A phenylalanine on a short helix stood out at the binding site of the target, an immunity protein 35 domain-containing protein from Mycobacterium. Beside it lay an isoleucine and a loop rich in small residues, with backbone groups open to hydrogen bonding.

Target sequence: MNEMDLKSARMRAVEAINTLAEAERPGELMIVDSAIVETEEAWHFPYEAVAFVVHGDISAALAGNVPVKVPRDGSPITYEAPG

Starting minibinder, 94 residues: GAEELRRLARKLEREERERKENPPRPAAIRRALLEAIREAYEVARKSGFEDLERLAEKSESRVRASAESTDAEWLEFQWASLVLAIRKQLEASQ

Computed backbone of the complex, before any changes:
Amino acid sequence: MNEMDLKSARMRAVEAINTLAEAERPGELMIVDSAIVETEEAWHFPYEAVAFVVHGDISAALAGNVPVKVPRDGSPITYEAPG
Amino acid sequence: GAEELRRLARKLEREERERKENPPRPAAIRRALLEAIREAYEVARKSGFEDLERLAEKSESRVRASAESTDAEWLEFQWASLVLAIRKQLEASQ
């Protein structure tokens, strides 16, 4: 298969949200695995604050953030809603 | 209060399940989501749940800024996030 698999795409998404967490300092972020979407051209990885999802800190919720888009052909990561 | 919020949570969870059984078009989901957000905002504001109130304001702003063509999966993720926040508020209240 010429295209990136889910495992590799997820690793790139994790790197992206860790970089975002360092730059924006919203605290630790996590991929919401149950909401991952695959399209013909990309994987979309929704993410959220660990403090919100795991610990219930509502003030940490990102609310309405757009997923990490990882193109299946290895093109640069972007932030787009699927569709 | 908490009783009103609990009723809202049950309503939103039921609507989510019903949509899975008979998926509507994204425009209908978007409209319902904005109504759900407004309901959560009003309950939170009246009950003094400041964090939930701010989450609802932020969610509304983000959803209104989204394209009308925004797909159902993103909209349902916003819905699930709202329900999670409501449930976390209920846990904190008890």
């Amino acid at each position: 298969m010429n295209e990136m698999d889910l495992k590799s795409a997820r690793m790139r998404a994790v790197e992206a949200i860790n970089t975002l967490a360092e730059a924006e300092r919203p605290g630790e972020l996590m991929i919401v695995d149950s909401a991952i979407v695959e399209t013909e051209e990309a994987w979309h990885f929704p993410y959220e604050a660990v403090a919100f999802v795991v610990h219930g800190d509502i003030s940490a919720a990102l609310a309405g953030n757009v997923p990490v888009k990882v193109p299946r052909d290895g093109s640069p990561i972007t932030y787009e809603a699927p569709g | 209060g908490a009783e009103e919020l609990r009723r809202l949570a049950r309503k939103l969870e039921r609507e989510e399940r019903e949509r899975k059984e008979n998926p509507p078009r994204p425009a209908a989901i978007r409209r319902a989501l904005l109504e759900a957000i407004r309901e959560a905002y009003e309950v939170a504001r009246k009950s003094g749940f400041e964090d939930l109130e701010r989450l609802a304001e932020k969610s509304e702003s983000r959803v209104r800024a989204s394209a009308e063509s925004t797909d159902a999966e993103w909209l349902e993720f916003q819905w699930a996030s709202l329900v999670l926040a409501i449930r976390k508020q209920l846990e904190a209240s008890q």

The binder faced target Phe52, Ile58 and the adjoining loop mainly with its third and fourth helices. Each mutant was made from the best binder so far, called the parent sequence. All structures and effects on binding were computed, not measured, and reflected how a model judged the predicted interface.

## Mutant 1: position 84

Lysine was put in place of Leu84, which rested on target Phe52 from the fourth helix. With this mutation, predicted binding was greatly reduced. No reliable pose emerged, possibly because a charged side chain was a poor partner for the aromatic ring.

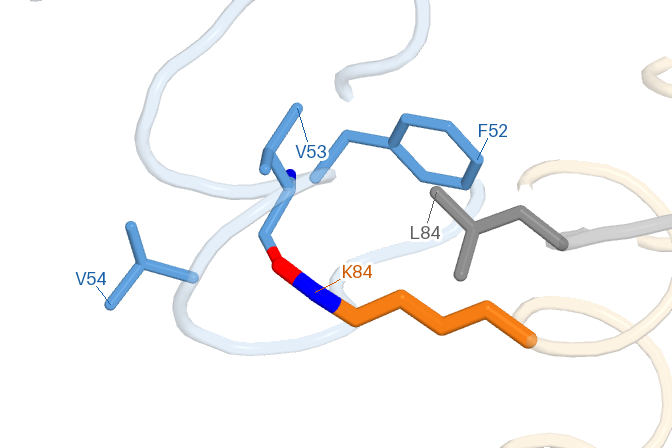
Lysine (orange) in place of binder Leu84 (gray), with target Phe52, Val53 and Val54 (blue). Here and below, any dashes link polar atoms that lie close in one sampled model; a bond that most other predictions lack is treated as absent in the text.

## Mutant 2: position 55

Isoleucine took the place of Leu55, a third-helix residue touching target Ile58 and Ala61. Put simply, the binder was predicted to stick far less tightly. It could not be placed with confidence. As both residues are hydrophobic and equal in size, the branch near isoleucine's backbone may have disturbed the fit or the helix.

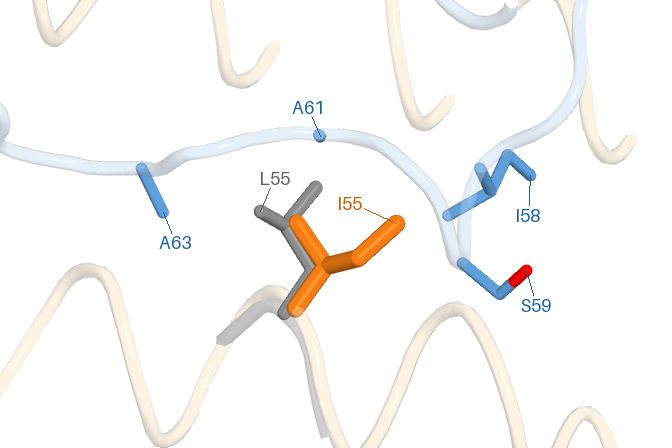
Isoleucine in place of Leu55, overlaid on the parent's pose, with target Ile58, Ser59, Ala61 and Ala63.

## Mutant 3: position 88

This mutant had phenylalanine in place of Lys88, which lay against target Gly56 and Ile58 from the fourth helix. The mutation was predicted to render the binder far more potent at binding, and it was carried forward. The ring kept both contacts and added target Phe52 and Val53, while binder Leu84 also reached Val53. The gain may have owed as much to removing lysine from this largely nonpolar patch as to adding the ring.

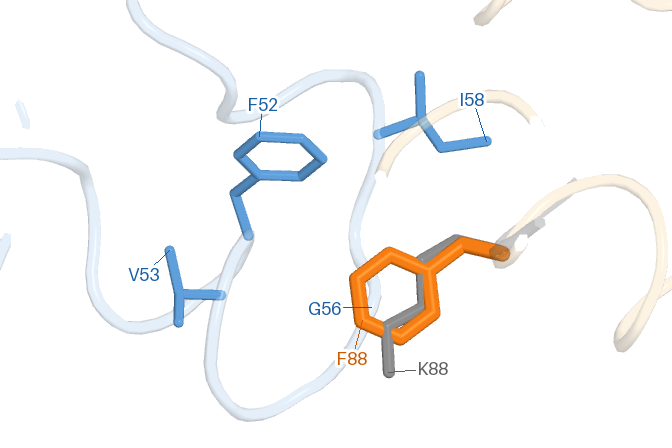
Phenylalanine in place of Lys88, with target Phe52, Val53, Gly56 and Ile58.

## Mutant 4: position 69

Isoleucine was put in place of Ser69, a loop residue with no lasting target contact. With it applied, modelled binding was reduced. The isoleucine only grazed target Ala81. Binder Arg62 gained a hydrogen bond to the backbone of target Ala63, but binder Asp71 stopped packing on target Gly83, suggesting an unfavorable shift of the loop in this parent sequence.

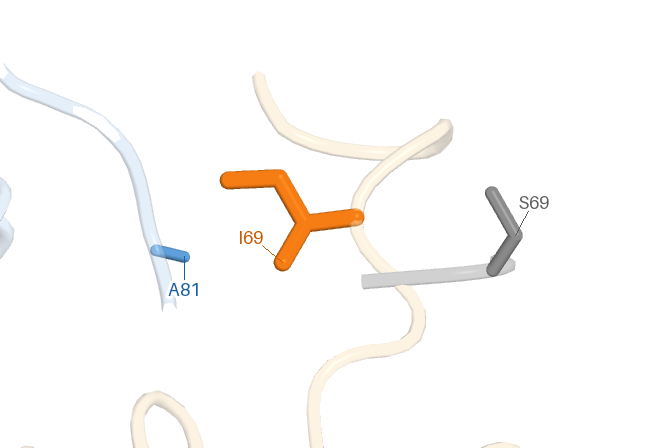
Isoleucine in place of Ser69 near target Ala81, with the parent overlaid on the new pose.

## Mutant 5: position 89

Methionine took the place of Gln89, which brushed target Ile58 from the fourth helix. The binder was expected to stick much less tightly. Methionine settled against Ile58, but binder Leu55 lost target Ala61, so the new contact may have displaced a more useful one.

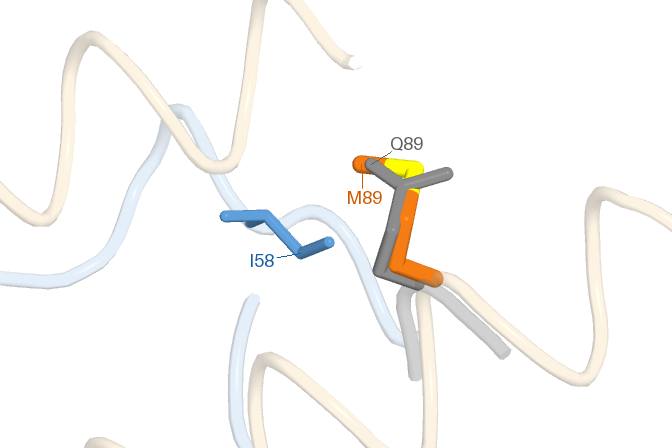
Methionine in place of Gln89, with target Ile58.

## Mutant 6: positions 55 and 78

Isoleucine in place of Leu55 was paired with glutamate in place of Gln78. The leucine had touched target Ile58 and Ala61, and the glutamine had hydrogen-bonded to the backbone of target Gly64. The pair rendered the binder far less potent in predicted binding, and no trustworthy pose was found. Isoleucine had already been costly alone, and glutamate, which cannot donate a hydrogen bond when charged, may have added to the loss.

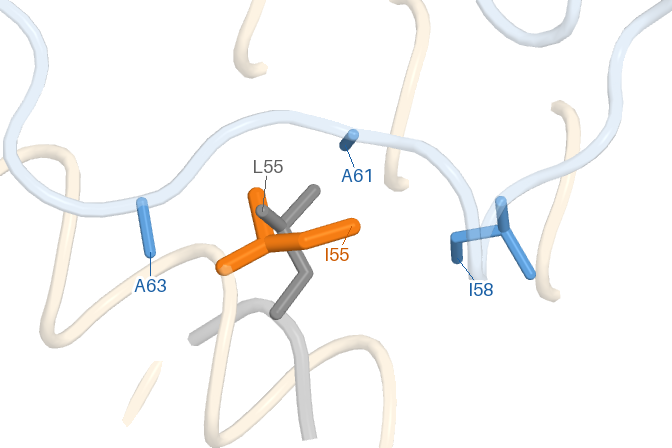
Isoleucine in place of Leu55, with target Ile58, Ala61 and Ala63.

## Mutant 7: positions 66 and 71

The binder's loop received lysine in place of Ser66 and serine in place of Asp71. Ser66 had no regular partner, whereas Asp71 touched target Pro82 and Gly83 and hydrogen-bonded to the latter's backbone. With both applied, predicted binding was enhanced, and both were kept. Lys66 grazed target Val66, while Ser71 and binder Arg62 hydrogen-bonded to the backbones of target Pro82 and Ala63, respectively. A better-seated loop or less negative charge near an acidic target may have helped, but neither mutation was tested alone.

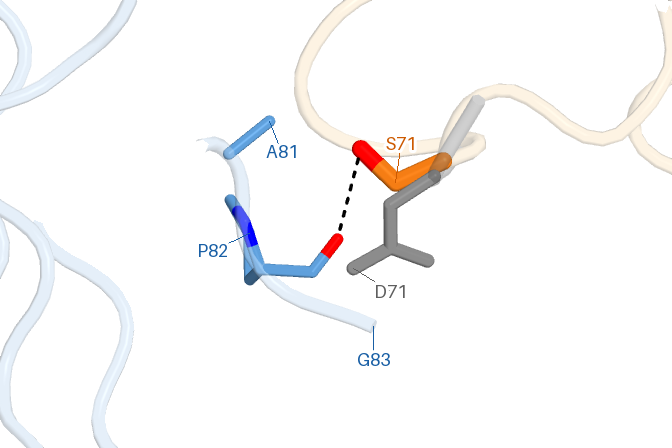
Serine in place of Asp71, with target Ala81, Pro82 and Gly83.

## Mutant 8: position 85

Methionine was put in place of Ala85, a fourth-helix residue nestled against target Phe52 and Ile58. In short, the modelled binder stuck far less tightly. Its position on the target became uncertain, probably because a long side chain did not fit a space suited to a methyl group.

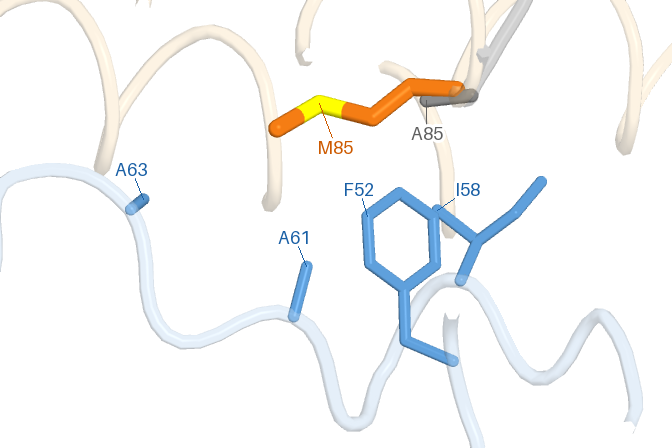
Methionine in place of Ala85, overlaid on the parent's pose, with target Phe52, Ile58, Ala61 and Ala63.

## Mutant 9: position 69

Isoleucine in place of Ser69, which still lacked a stable target contact, was now tested alongside binder Lys66 and Ser71. It was predicted to make the binder far more potent at binding, and it joined the parent sequence. Ile69 lightly touched target Val66 and Ala81, binder Lys66 settled onto Val66, and binder Arg62 shifted its packing from target Gly64 to Ala63. The contrast with mutant 4 suggested that the neighboring mutations let the loop accommodate isoleucine, although its light contacts hardly explained so large a gain.

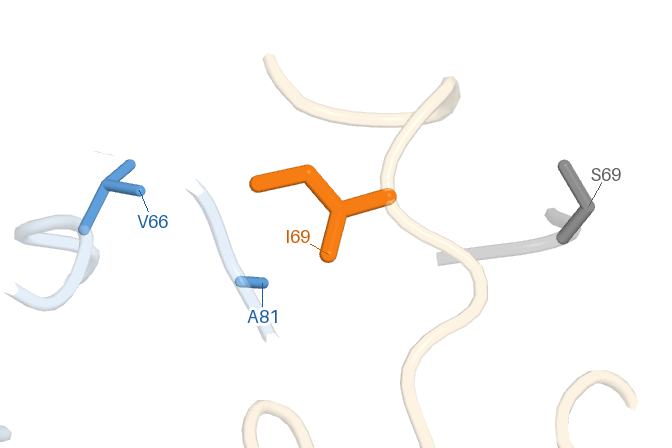
Isoleucine in place of Ser69 near target Val66 and Ala81, with the parent overlaid on the new pose.

## Mutant 10: positions 71 and 88

This mutant had phenylalanine in place of Ser71 and glutamine in place of Phe88. Ser71 had touched and hydrogen-bonded to target Pro82, and Phe88 had covered target Phe52, Gly56 and Ile58. With both applied, computed binding was sharply reduced. Gln88 kept those partners and added a hydrogen bond to the Phe52 backbone. Phe71 lay against target Val37 and Pro82 without serine's hydrogen bond, a plausible but unisolated cause of the loss.

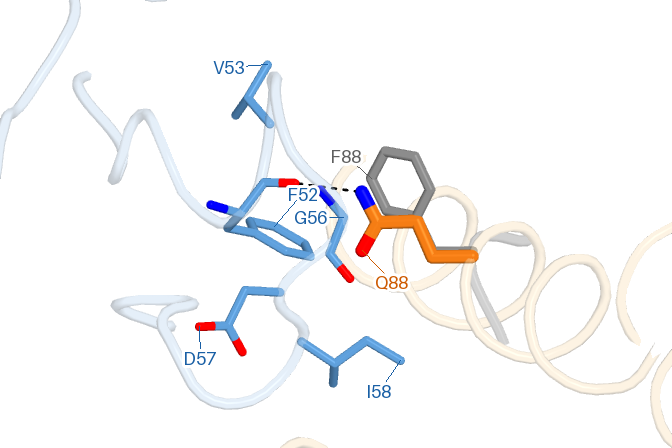
Glutamine in place of Phe88, with target Phe52, Gly56, Ile58 and their neighbors.

## Mutant 11: positions 73 and 85

The fourth helix received valine in place of Glu73, which touched target Val37 and Pro82, and tryptophan in place of Ala85, which touched target Phe52. Put simply, the binder was expected to stick far less tightly. No dependable pose resulted. Crowding at position 85 would fit mutant 8, though valine, a poor helix former, may also have contributed.

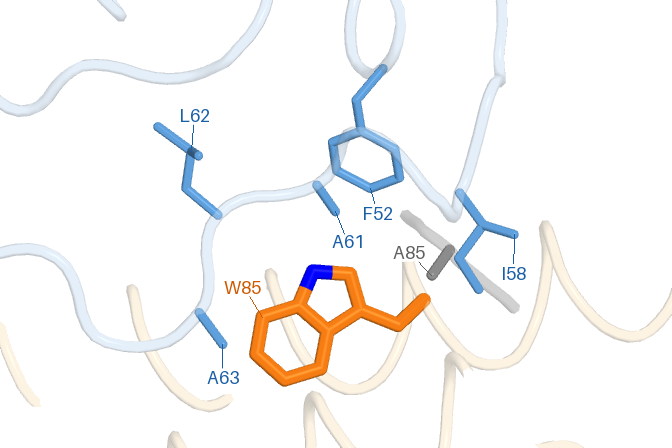
Tryptophan in place of Ala85, with target Phe52, Ile58 and Ala61 to Ala63.

## Mutant 12: positions 59 and 84

Asparagine took the place of Ser59, which grazed target Ala63 from the third helix, and phenylalanine that of Leu84, which rested on target Phe52. The pair was predicted to leave the binder less potent at binding. Asn59 packed against Ala63 and Phe84 against target Phe52 and Val53, but binder Phe88 lost Phe52. The binder's two rings may have competed for one surface.

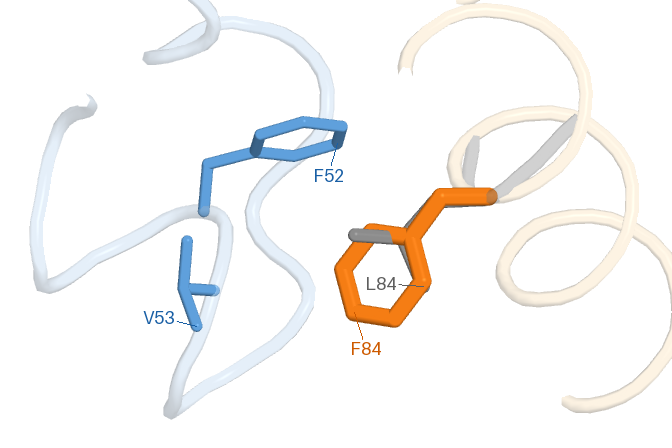
Phenylalanine in place of Leu84, with target Phe52 and Val53.

## Mutant 13: positions 74 and 81

The fourth helix carried alanine in place of Trp74 and threonine in place of Ser81. Trp74 had spanned target Gly64 and Ala81 and hydrogen-bonded to the backbone of target Asn65, while Ser81 had skimmed target Glu48 and Phe52. With these applied, predicted binding was reduced. Thr81 met Phe52, but Ala74 scarcely reached target Ala81, and binder Lys66 lost target Val66. Removal of the indole's broad surface and hydrogen bond was the likelier cause.

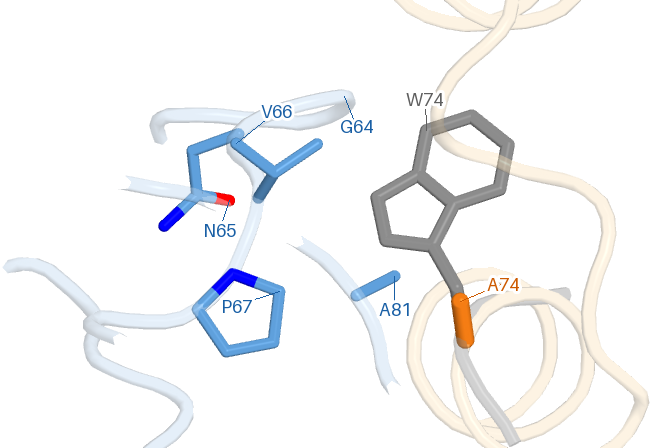
Alanine in place of Trp74, with target Gly64 to Pro67 and Ala81.

## Mutant 14: position 81

Asparagine was put in place of Ser81, which lightly touched target Glu48 and Phe52. The binder was predicted to stick about as before, and the parent sequence was retained. Asn81 hydrogen-bonded to Glu48 and lay against Phe52, contacts that perhaps only repaid the cost of displacing water from polar groups.

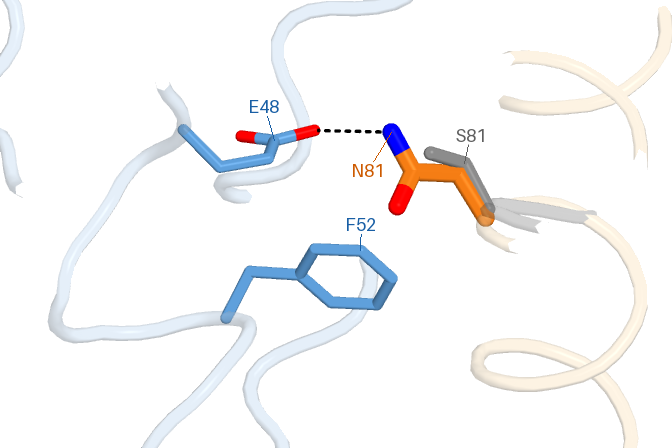
Asparagine in place of Ser81, with target Glu48 and Phe52.

## Mutant 15: positions 58 and 66

This mutant had aspartate in place of Lys58 and arginine in place of Lys66. Lys58, on the third helix, had hydrogen-bonded to the backbone of target Ala61 and lain along target Ala63, and Lys66 had touched target Val66. Relative to the parent sequence, the modelled binder was less potent at binding. Arg66 kept Val66 and bonded to the backbone of target Gly64, but Asp58 only grazed Ala63, and binder Glu73 lost target Pro82. Aspartate, short and lacking a donor group, probably could not stand in for lysine.

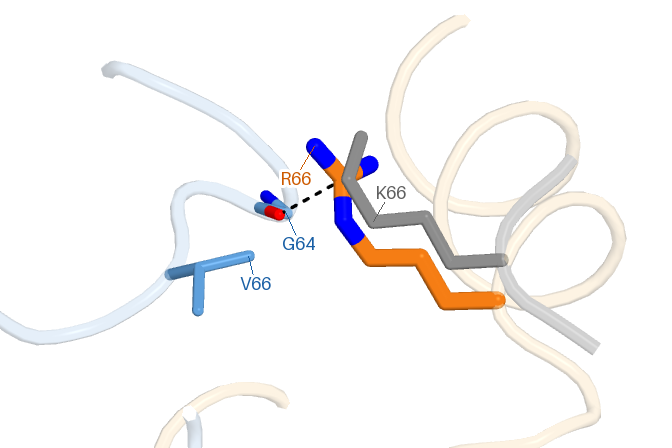
Arginine in place of Lys66, with target Gly64 and Val66.

## Mutant 16: positions 84 and 88

Isoleucine in place of Leu84 was combined with histidine in place of Phe88. Both old residues had touched target Phe52, and Phe88 also met target Gly56 and Ile58. With the pair applied, predicted binding was roughly maintained, and neither was kept. All these contacts persisted, and His88 added a hydrogen bond to the Phe52 backbone. Side chains of similar size apparently covered the patch about equally well.

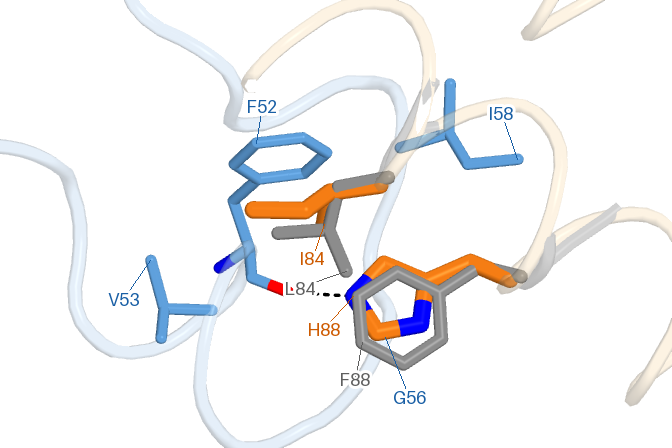
Histidine in place of Phe88 and isoleucine in place of Leu84, with target Phe52, Val53, Gly56 and Ile58.

## Mutant 17: positions 66 and 88

Arginine took the place of Lys66, which touched target Val66, and glutamate that of Phe88, which covered target Phe52, Gly56 and Ile58. The binder was expected to stick much as before, and the parent sequence stood. Arg66 brushed target Gly64 and Val66, Glu88 kept the ring's partners, and binder Arg62 gained a hydrogen bond to the backbone of target Leu62. Position 88 thus seemed not to require a ring, although the two mutations could have offset each other.

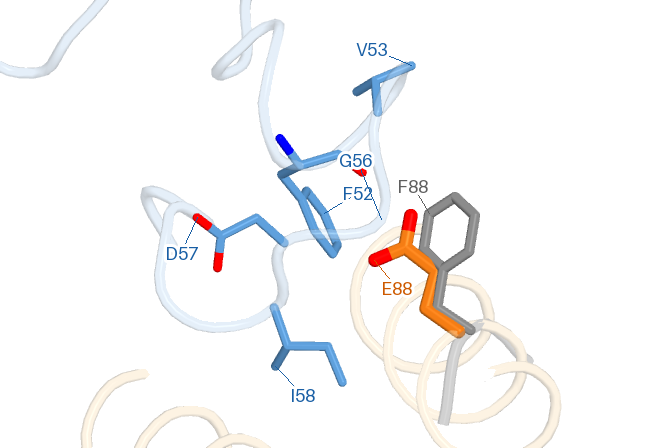
Glutamate in place of Phe88, with target Phe52, Val53 and Gly56 to Ile58.

## What the predictions favored

Mutant 9 was the best overall, with a confidently modelled interface and far better predicted binding than the start. It carried lysine in place of Ser66, isoleucine in place of Ser69, serine in place of Asp71 and phenylalanine in place of Lys88.

Final sequence: GAEELRRLARKLEREERERKENPPRPAAIRRALLEAIREAYEVARKSGFEDLERLAEKSESRVRAKAEITSAEWLEFQWASLVLAIRFQLEASQ

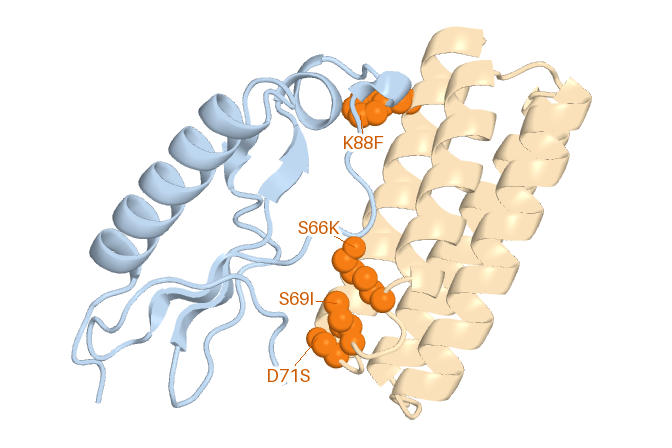
The final complex, with the target pale blue, the binder pale orange and side chains that differ from the start as orange spheres.

Around target Phe52 and Ile58, the predictions favored closely fitted nonpolar side chains on the binder: leucine at 55, leucine or perhaps isoleucine at 84, and alanine at 85. Phenylalanine was much preferred to lysine at 88, where histidine and glutamate also held up in double mutants. Binder Phe77 covered target Val32, Ala35 and Pro46 but was never varied.

Along the target loop from Ala61 to Asn65, the favored binder offered long hydrogen-bond donors to the backbone through Lys58, Arg62, Trp74 and Gln78. Its own loop did best with Lys66 on target Val66, Ser71 bonded to target Pro82, and Ile69, which helped only once that pair was present.

The predictions argued against lysine at binder position 84, isoleucine at 55, bulk at 85 and methionine at 89. Double mutants also cautioned against a ring at 84 and against removing the donors at 58, 71 and 74. Added contacts were not favored when they came at the expense of the existing fit around target Phe52 and Ile58.